# Weighing mutations in a minibinder for bacterial aminomethyltransferase

The target is a bacterial aminomethyltransferase, an enzyme of the glycine cleavage system. Its site spans helices, strands and loops, mixing nonpolar side chains with arginines and exposed backbone.

Target sequence: MMELKKTPLNQIHKDLGARMVPFAGWEMPVQYTGVIDEHTTVRAKVGLFDVSHMGEIFIAGQKALDAVQMLTTNDASKLTDGQVQYTLLCYHNGGIVDDVTLYRFNAQRFMLCVNASNTEKDFEWIKSNAGNIAKVENLSEEFAQIAIQGPLSANCLQDLCKDVDLSSIGYYHFKTGLIEGMDAVISRTGYTGEDGFEIYIPPEMALPVWNKILDLGKPYGIKPIGLGARDTLRLEMGYLLYGNELSKDTTPLEAGLERFIDLKKNDFIGKKSLEYQIKTGIKKRLIGFEMIEHGIGRSNNRILAGDKCIGNVTSGTMSPSLGRPIGMGYVESDFSNAGREIGVEIRNRIVKGRIVKKRFYPGGSTCK

The binder has 69 residues and faces the site with two helices.

Starting binder: RLEELNEDVDEAYEKYWKSAEKGRKLLERDGYEPENWSEETKETIEKVKRDLSEFNVRIFRFNEYVRSQ

Here is the predicted structure of the unmutated complex.
């Protein structure tokens, strides 16, 4: 049995009383004070997340932009220095390798922030496809990553990075600056629907920076946030999770991610398969739903229209903000219209639900 | 193993549902302003929060198991 990996903050989570669970091969905090308390603290105030288990893969060289354009579905040529982009890596058949964020430092240097469970897979995939034209490095062990999320995030972080005015960092932009005398990447990005930042720092600085943010955030009600609330927060926004909504068996078109696919750019891996899928028809679509009757849908539960199985649940939870059960799943395209009544098979019961818009929570403080 | 995790989720959800039902009835009686709550209502609302948090932990673990398969 393989031993779980530990972030640089593993011990402080235990010292703070976190309930620890395995996630993606890591020992991670699922909660500290409780999922509901943490979730509502992020929505109303500010929370602090250890996301150091995520991967960082760099692509560099004279042809770095060419490599990124071939590897990803979105149009990376639209990026300027200091800009971040959501994009996908696809197999030739159109299935998803991973969903990632792409950081442009300059035209010869890019970083991909990748899902924790996919770091080695993504590195090998990127290197095998682009290693002959660009330098590909897995530098994940050279970073800790901390997320600060919620409407009061800038208040908690500003005094720690005095050489950077956080108000000058736009949504999906980043700047480099000094945190505790060390170079840091400070990105206005998140996974919560709230305003916030994700910072990348040397691993040896993780603990002092974590503690300093908690101290600076105390007047603002900051709390440490576990993976449980991270999941309820993203699900309320209809944000997708690789391994749940996304996999090698789904395409970005089926997942409703067409805005992140630029079919007009030069060729990229998976382009022909995605074009073919548009031509021949997209057969299944990711939908959001809420439960009408008593029950919680969860991964792999069958979704029915009358007696017919039309698909499966990918995620489900009780929404702390809405106070009702919500979820996502794939259904046959003909049954994907919002407003449609569905059944969700939970164990041996068919529980009534309804297809709704995937953005369940209408609020959020994301910088406008 | 999936069966065991399903039972854990069901157990936590039913516990939450029972406490939430009690809480809803007490709020109908006492109103939604906390300054007007009896001790019973205060204790019940805190139990509802704990039960929902435990449910959220168990659904998280279930989903991680399925995702890792």
């Amino acid at each position: 049995m393989m031993e779980l990996k530990k972030t640089p903050l593993n011990q402080i989570h235990k010292d703070l009383g976190a309930r620890m669970v395995p996630f993606a091969g890591w020992e991670m905090p699922v909660q500290y004070t409780g999922v509901i308390d943490e979730h509502t603290t992020v929505r109303a105030k500010v929370g602090l997340f250890d996301v150091s288990h995520m991967g960082e893969i760099f692509i560099a060289g004279q042809k770095a932009l060419d490599a990124v354009q071939m590897l990803t579905t979105n149009d990376a040529s639209k990026l300027t220095d200091g800009q971040v982009q959501y994009t996908l890596l696809c197999y030739h058949n159109g299935g998803i390798v991973d969903d990632v964020t792409l950081y442009r430092f300059n035209a010869q240097r890019f970083m991909l922030c990748v899902n924790a469970s996919n770091t080695e897979k993504d590195f090998e995939w990127i290197k095998s496809n682009a290693g002959n034209i660009a330098k590909v490095e897995n530098l994940s062990e050279e970073f800790a990553q901390i997320a600060i999320q919620g409407p009061l995030s800038a208040n908690c972080l500003q005094d720690l990075c005095k050489d950077v005015d956080l108000s000058s960092i736009g949504y999906y932009h980043f700047k480099t600056g000094l945190i505790e005398g060390m170079d840091a990447v400070i990105s206005r990005t998140g996974y919560t629907g709230e305003d916030g930042f994700e910072i990348y720092i040397p691993p040896e600085m993780a603990l002092p920076v974590w503690n300093k943010i908690l101290d600076l955030g105390k007047p603002y009600g900051i709390k440490p946030i576990g993976l449980g609330a991270r999941d309820t927060l993203r699900l309320e926004m209809g944000y997708l999770l690789y391994g749940n909504e996304l996999s090698k068996d789904t395409t970005p078109l089926e997942a409703g991610l067409e805005r992140f696919i630029d079919l007009k750019k030069n060729d990229f891996i998976g382009k022909k398969s995605l074009e073919y899928q548009i031509k021949t028809g997209i057969k299944k679509r990711l939908i959001g739903f809420e439960m009408i009757e008593h029950g919680i849908g969860r991964s792999n539960n069958r979704i029915l229209a009358g007696d017919k199985c039309i698909g499966n649940v990918t995620s489900g939870t009780m929404s702390p903000s809405l106070g009702r059960p919500i979820g996502m799943g794939y259904v046959e395209s003909d049954f994907s219209n919002a407003g449609r009544e569905i059944g969700v098979e939970i164990r041996n019961r068919i529980v009534k639900g309804r297809i709704v818009k995937k953005r369940f929570y209408p609020g959020g403080s994301t910088c406008k | 193993r999936l069966e065991e995790l399903n039972e854990d989720v069901d157990e936590a959800y039913e516990k939450y549902w029972k406490s939430a039902e009690k809480g809803r009835k007490l709020l109908e009686r006492d109103g939604y302003e906390p300054e007007n709550w009896s001790e019973e209502t205060k204790e019940t609302i805190e139990k509802v929060k704990r039960d929902l948090s435990e449910f959220n932990v168990r659904i998280f673990r279930f989903n991680e198991y399925v995702r890792s398969q």

All structures and changes in binding described here are predicted by computation, not measured. Each variant is made from the running best, initially the starting binder, and compared with it.

## 1. E3Y

Binder E3, early in the first helix, only grazes target R347. Does E3Y help, hurt or make no difference?

It is predicted to be neutral and is not kept. The tyrosine finds no lasting partner, which suggests that a ring has little to offer at this edge of the interface.

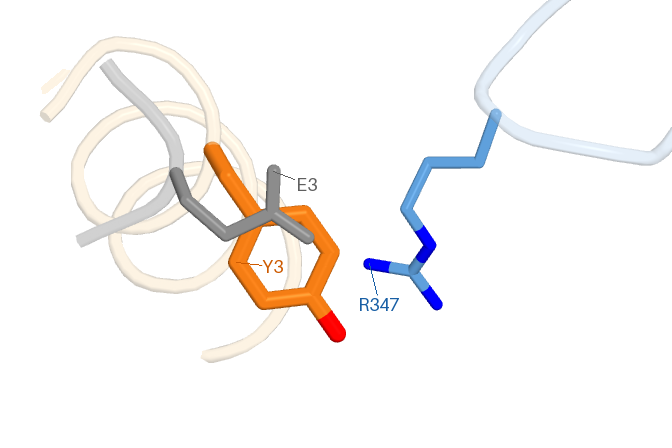
E3Y beside target R347, with the old side chain gray, the new one orange and target residues blue. Only one of the repeated predictions is pictured each time, with dashes for its possible hydrogen bonds; a bond that most other predictions lack is treated as absent in the text.

## 2. F60E

Binder F60, in the second helix, rests against target F23, V30 and L227. Does F60E make a worse binder than the running best?

Yes, predicted binding is far worse, so F60 stays. The variant cannot be placed reliably on the target. Burying a charge among these nonpolar side chains is probably costly, as is losing the ring's packing.

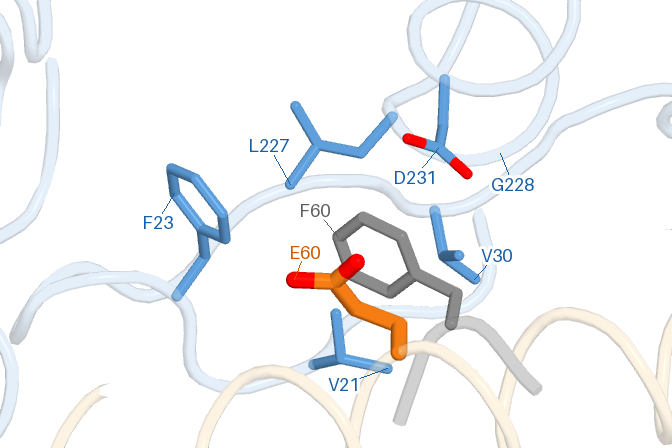
F60E with target V21, F23, V30 and L227.

## 3. S53I

Binder S53, in the second helix, lies against target G34 and hydrogen-bonds to the backbone of target V35 and I36. True or false: S53I costs some binding.

True, the predicted loss is large, and the mutation is dropped. No dependable bound structure emerges. Isoleucine has no hydroxyl for those hydrogen bonds, and its branched side chain may crowd the target's backbone.

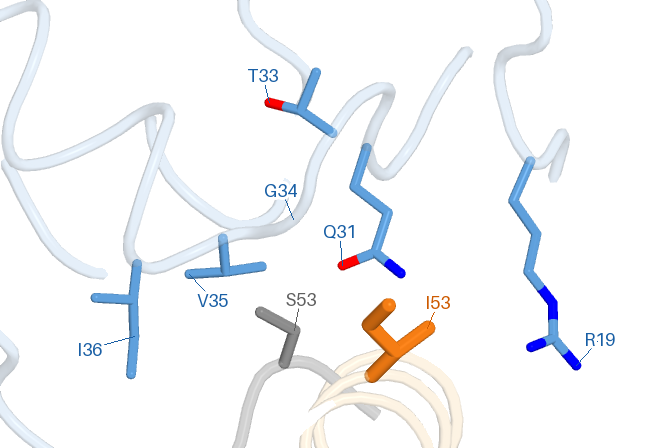
S53I near target G34, V35 and I36.

## 4. D8E

Binder D8, in the first helix, has no consistent contact with the target. Which word fits binding after D8E, stronger or weaker?

Neither, as it is computed to be about equal, and D8 stays. Glutamate also makes no lasting contact, so lengthening this acid probably matters little.

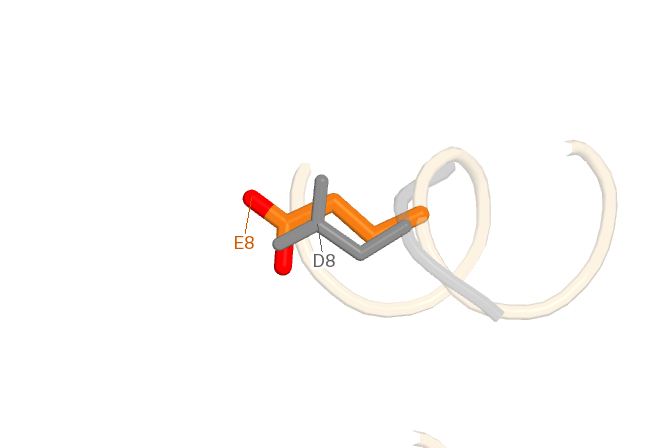
D8E, with no target residue near enough to draw.

## 5. D10E

Binder D10, in the first helix, forms salt bridges with target R298 and R347. Would you rate D10E helpful, harmful or neutral?

The prediction is neutral, leaving the running best unchanged. Glutamate keeps the bridge to target R298 and still touches R347, though without a salt bridge. Retaining a negative charge beside these arginines may be enough.

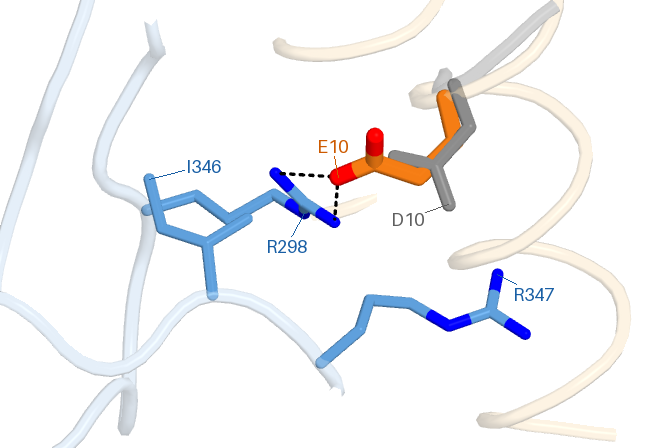
D10E with target R298, I346 and R347.

## 6. W17L

Binder W17, in the first helix, leans on target H294. Is the binder worse after W17L?

No, it is predicted to bind better and becomes the running best. Leucine touches the same histidine, while binder V57 loses contact with target R19. A smaller nonpolar side chain may fit more comfortably, but the contacts do not explain the gain.

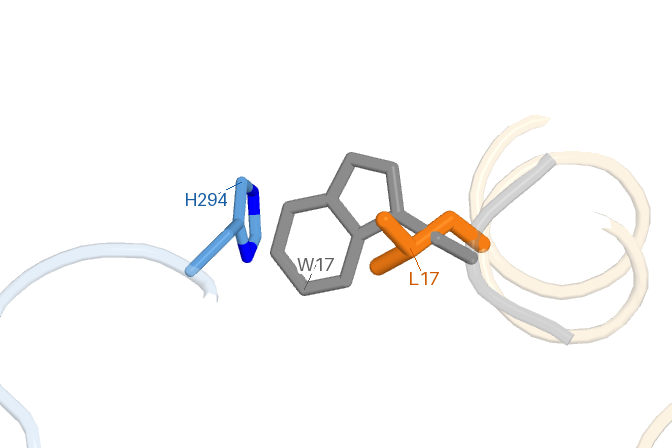
W17L beside target H294.

## 7. S53M

In the running best, binder S53 nestles against target G34 and V35, still hydrogen-bonding to the backbone of V35 and I36. True or false: S53M gives up some binding.

True, modelled binding falls sharply, and serine stays. Methionine touches target Q31 and G34, and its backbone hydrogen-bonds to Q31, but serine's hydrogen bonds are gone. Binder L52 also loses target M318, and binder V57 loses target V30. Together with S53I, this suggests that the position needs a small hydrogen-bonding side chain.

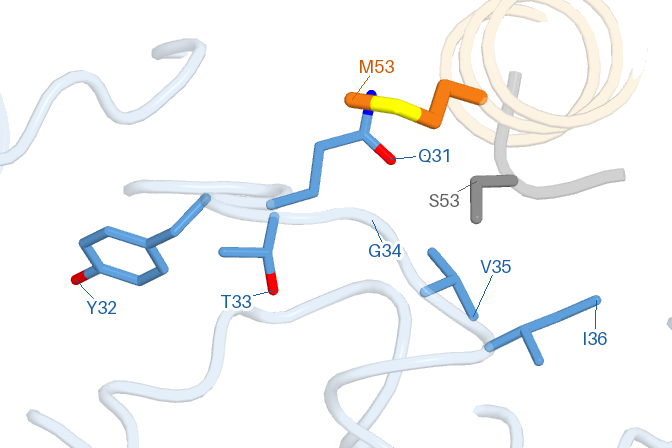
S53M with target Q31, G34, V35 and I36.

## 8. R61F

Binder R61, in the second helix, touches target V21 and sits near the like charge of target R19. Is binding stronger or weaker with R61F?

It is predicted to be weaker, so R61 remains. Phenylalanine keeps the contact with target V21, but binder R58 now lies near target R19. Repulsion may simply have moved, and the contacts give no clear reason for the loss.

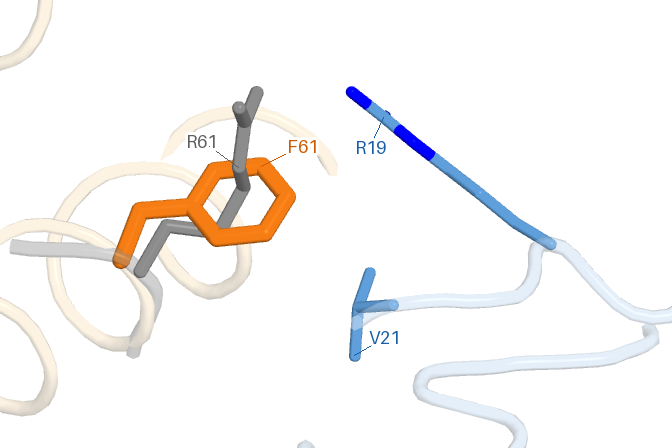
R61F next to target R19 and V21.

## 9. E7D

Binder E7, in the first helix, just brushes target R347. Does E7D help, hurt or leave binding as it is?

Predicted binding stays about level, and the mutation is not carried forward. Aspartate forms a salt bridge with target R347, while binder D10 stops packing against that arginine. The changes may offset each other.

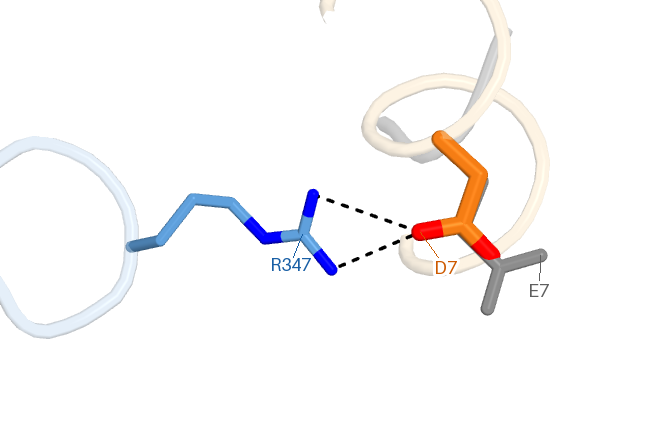
E7D beside target R347.

## 10. L52K

Binder L52, in the second helix, lies against target I36 and M318. Does L52K leave the binder worse than the running best?

No, it is expected to bind about the same, and L52 stays. Lysine touches the same residues, probably using its hydrocarbon stem while its charged tip reaches water.

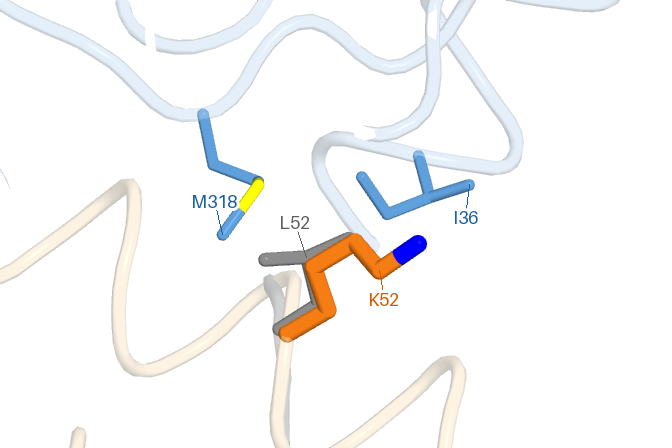
L52K with target I36 and M318.

## 11. F60R

Binder F60 now contacts target D231 as well as F23, V30 and L227. True or false: F60R sacrifices binding.

True, the computed loss is large, and phenylalanine is retained. The variant has no trustworthy placement on the target. Since both glutamate and arginine fare badly, this patch appears to want a nonpolar partner, despite the nearby aspartate.

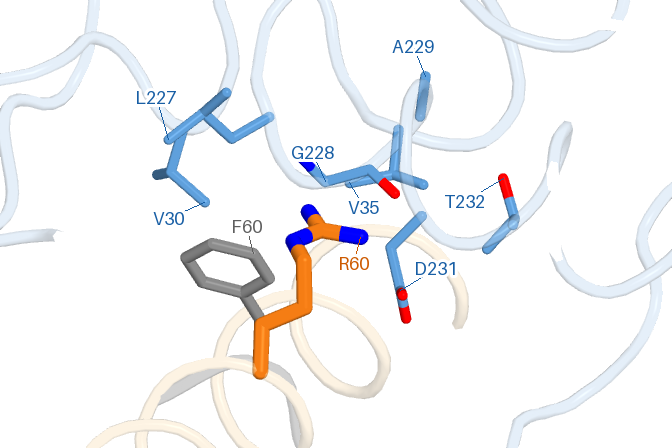
F60R, overlaid on the earlier design's pose, with target V30, L227 and D231.

## 12. N63F

Binder N63, in the second helix, makes only glancing contact with target N244 and S299. Pick the word for binding after N63F: stronger or weaker?

Stronger is the prediction, and the running best becomes W17L/N63F. The ring settles against target R298, S299, S315 and G316, while binder R67 trades a hydrogen bond with target S117 for one with N244. Phenylalanine likely fills space that asparagine leaves empty, since even polar residues offer carbon and backbone surfaces for packing.

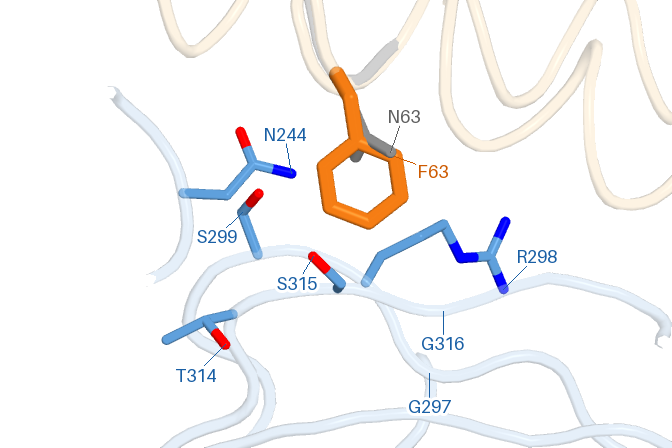
N63F with target N244, R298, S299, S315 and G316.

## 13. F63P

Binder F63 covers target R298, S299, S315 and G316. How would you rate F63P: helpful, harmful or neutral?

It is predicted to be very harmful, so F63 stays. Proline reaches only target N244 and S299, and binder Y13 and L17 no longer pack against target H294. Besides lacking the ring, proline cannot donate a backbone hydrogen bond and may distort the helix.

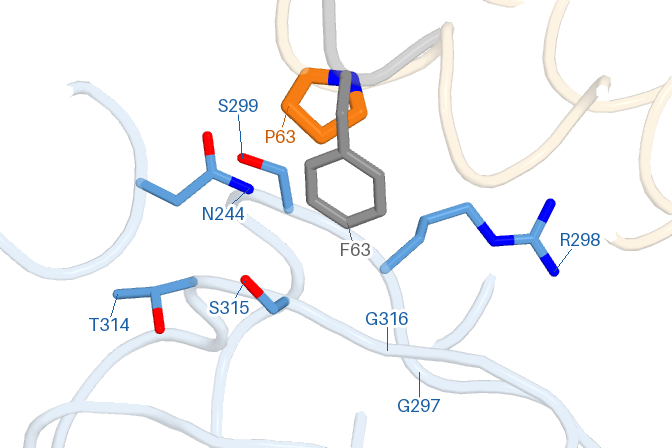
F63P among target N244, R298, S299, S315 and G316.

## 14. E54W

Binder E54, in the second helix, forms a salt bridge with target R19. Is the E54W variant a worse binder than the running best?

Yes, it is predicted to bind far worse and is set aside. How it would sit on the target is uncertain. Tryptophan removes the charge pairing and adds bulk, and either could account for the loss.

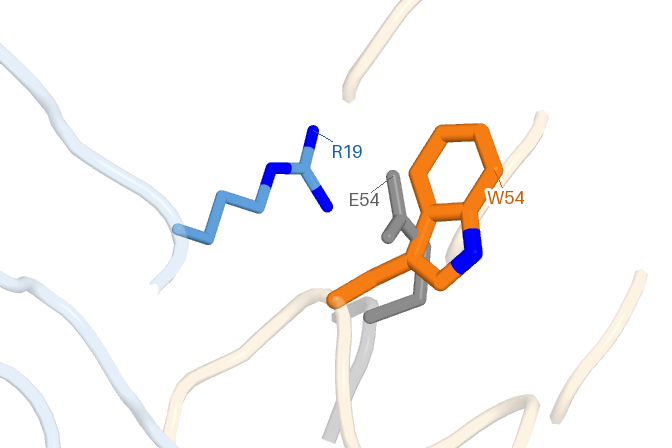
E54W, overlaid on the earlier design's pose, beside target R19.

## 15. F55L

Binder F55, in the second helix, presses against target I296 and M318. True or false: F55L costs the binder some of its grip.

False, predicted binding improves, and F55L joins the running best. Leucine touches only target M318. Binder N56 gains a hydrogen bond to that residue's backbone, and binder I59 shifts from target R298 to T317. The smaller side chain may let its neighbors settle closer to this target strand.

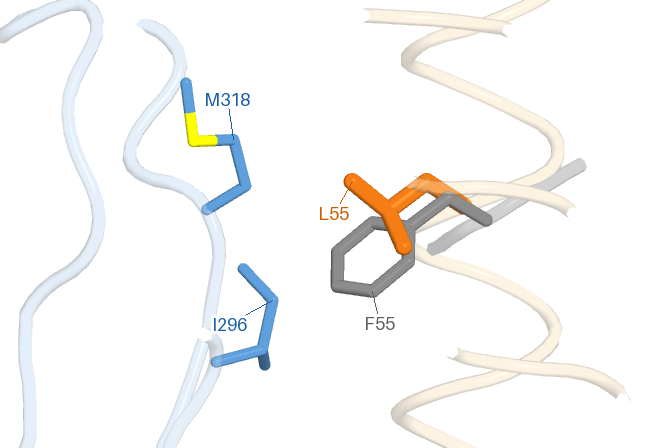
F55L with target I296 and M318.

## What the target wants

The overall best is W17L/F55L/N63F, which has a confidently modelled interface and is predicted to bind far better than the starting binder.

Final binder: RLEELNEDVDEAYEKYLKSAEKGRKLLERDGYEPENWSEETKETIEKVKRDLSELNVRIFRFFEYVRSQ

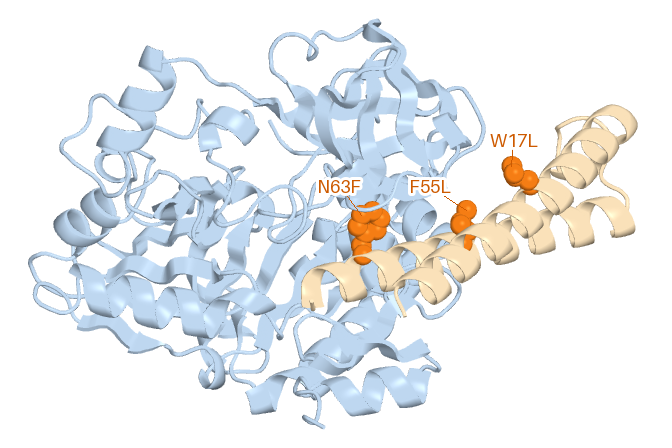
The final complex, with the target pale blue, the binder pale orange and the W17L/F55L/N63F side chains as orange spheres.

The predictions favor an interface carried largely by the binder's second helix. It wants a nonpolar ring at position 60 against target F23, V30 and L227, and another at 63 over target R298, S299, S315 and G316. A small serine at binder position 53 suits the backbone of target V35 and I36, and glutamate at 54 pairs with target R19. Leucine is preferred to the starting aromatics at binder positions 17 and 55.

The substitutions tried at binder positions 3, 7, 8, 10 and 52 change predicted binding little. The predictions argue against giving the binder a charge at 60, a bulky nonpolar side chain at 53, tryptophan at 54, proline at 63 or, less severely, phenylalanine at 61.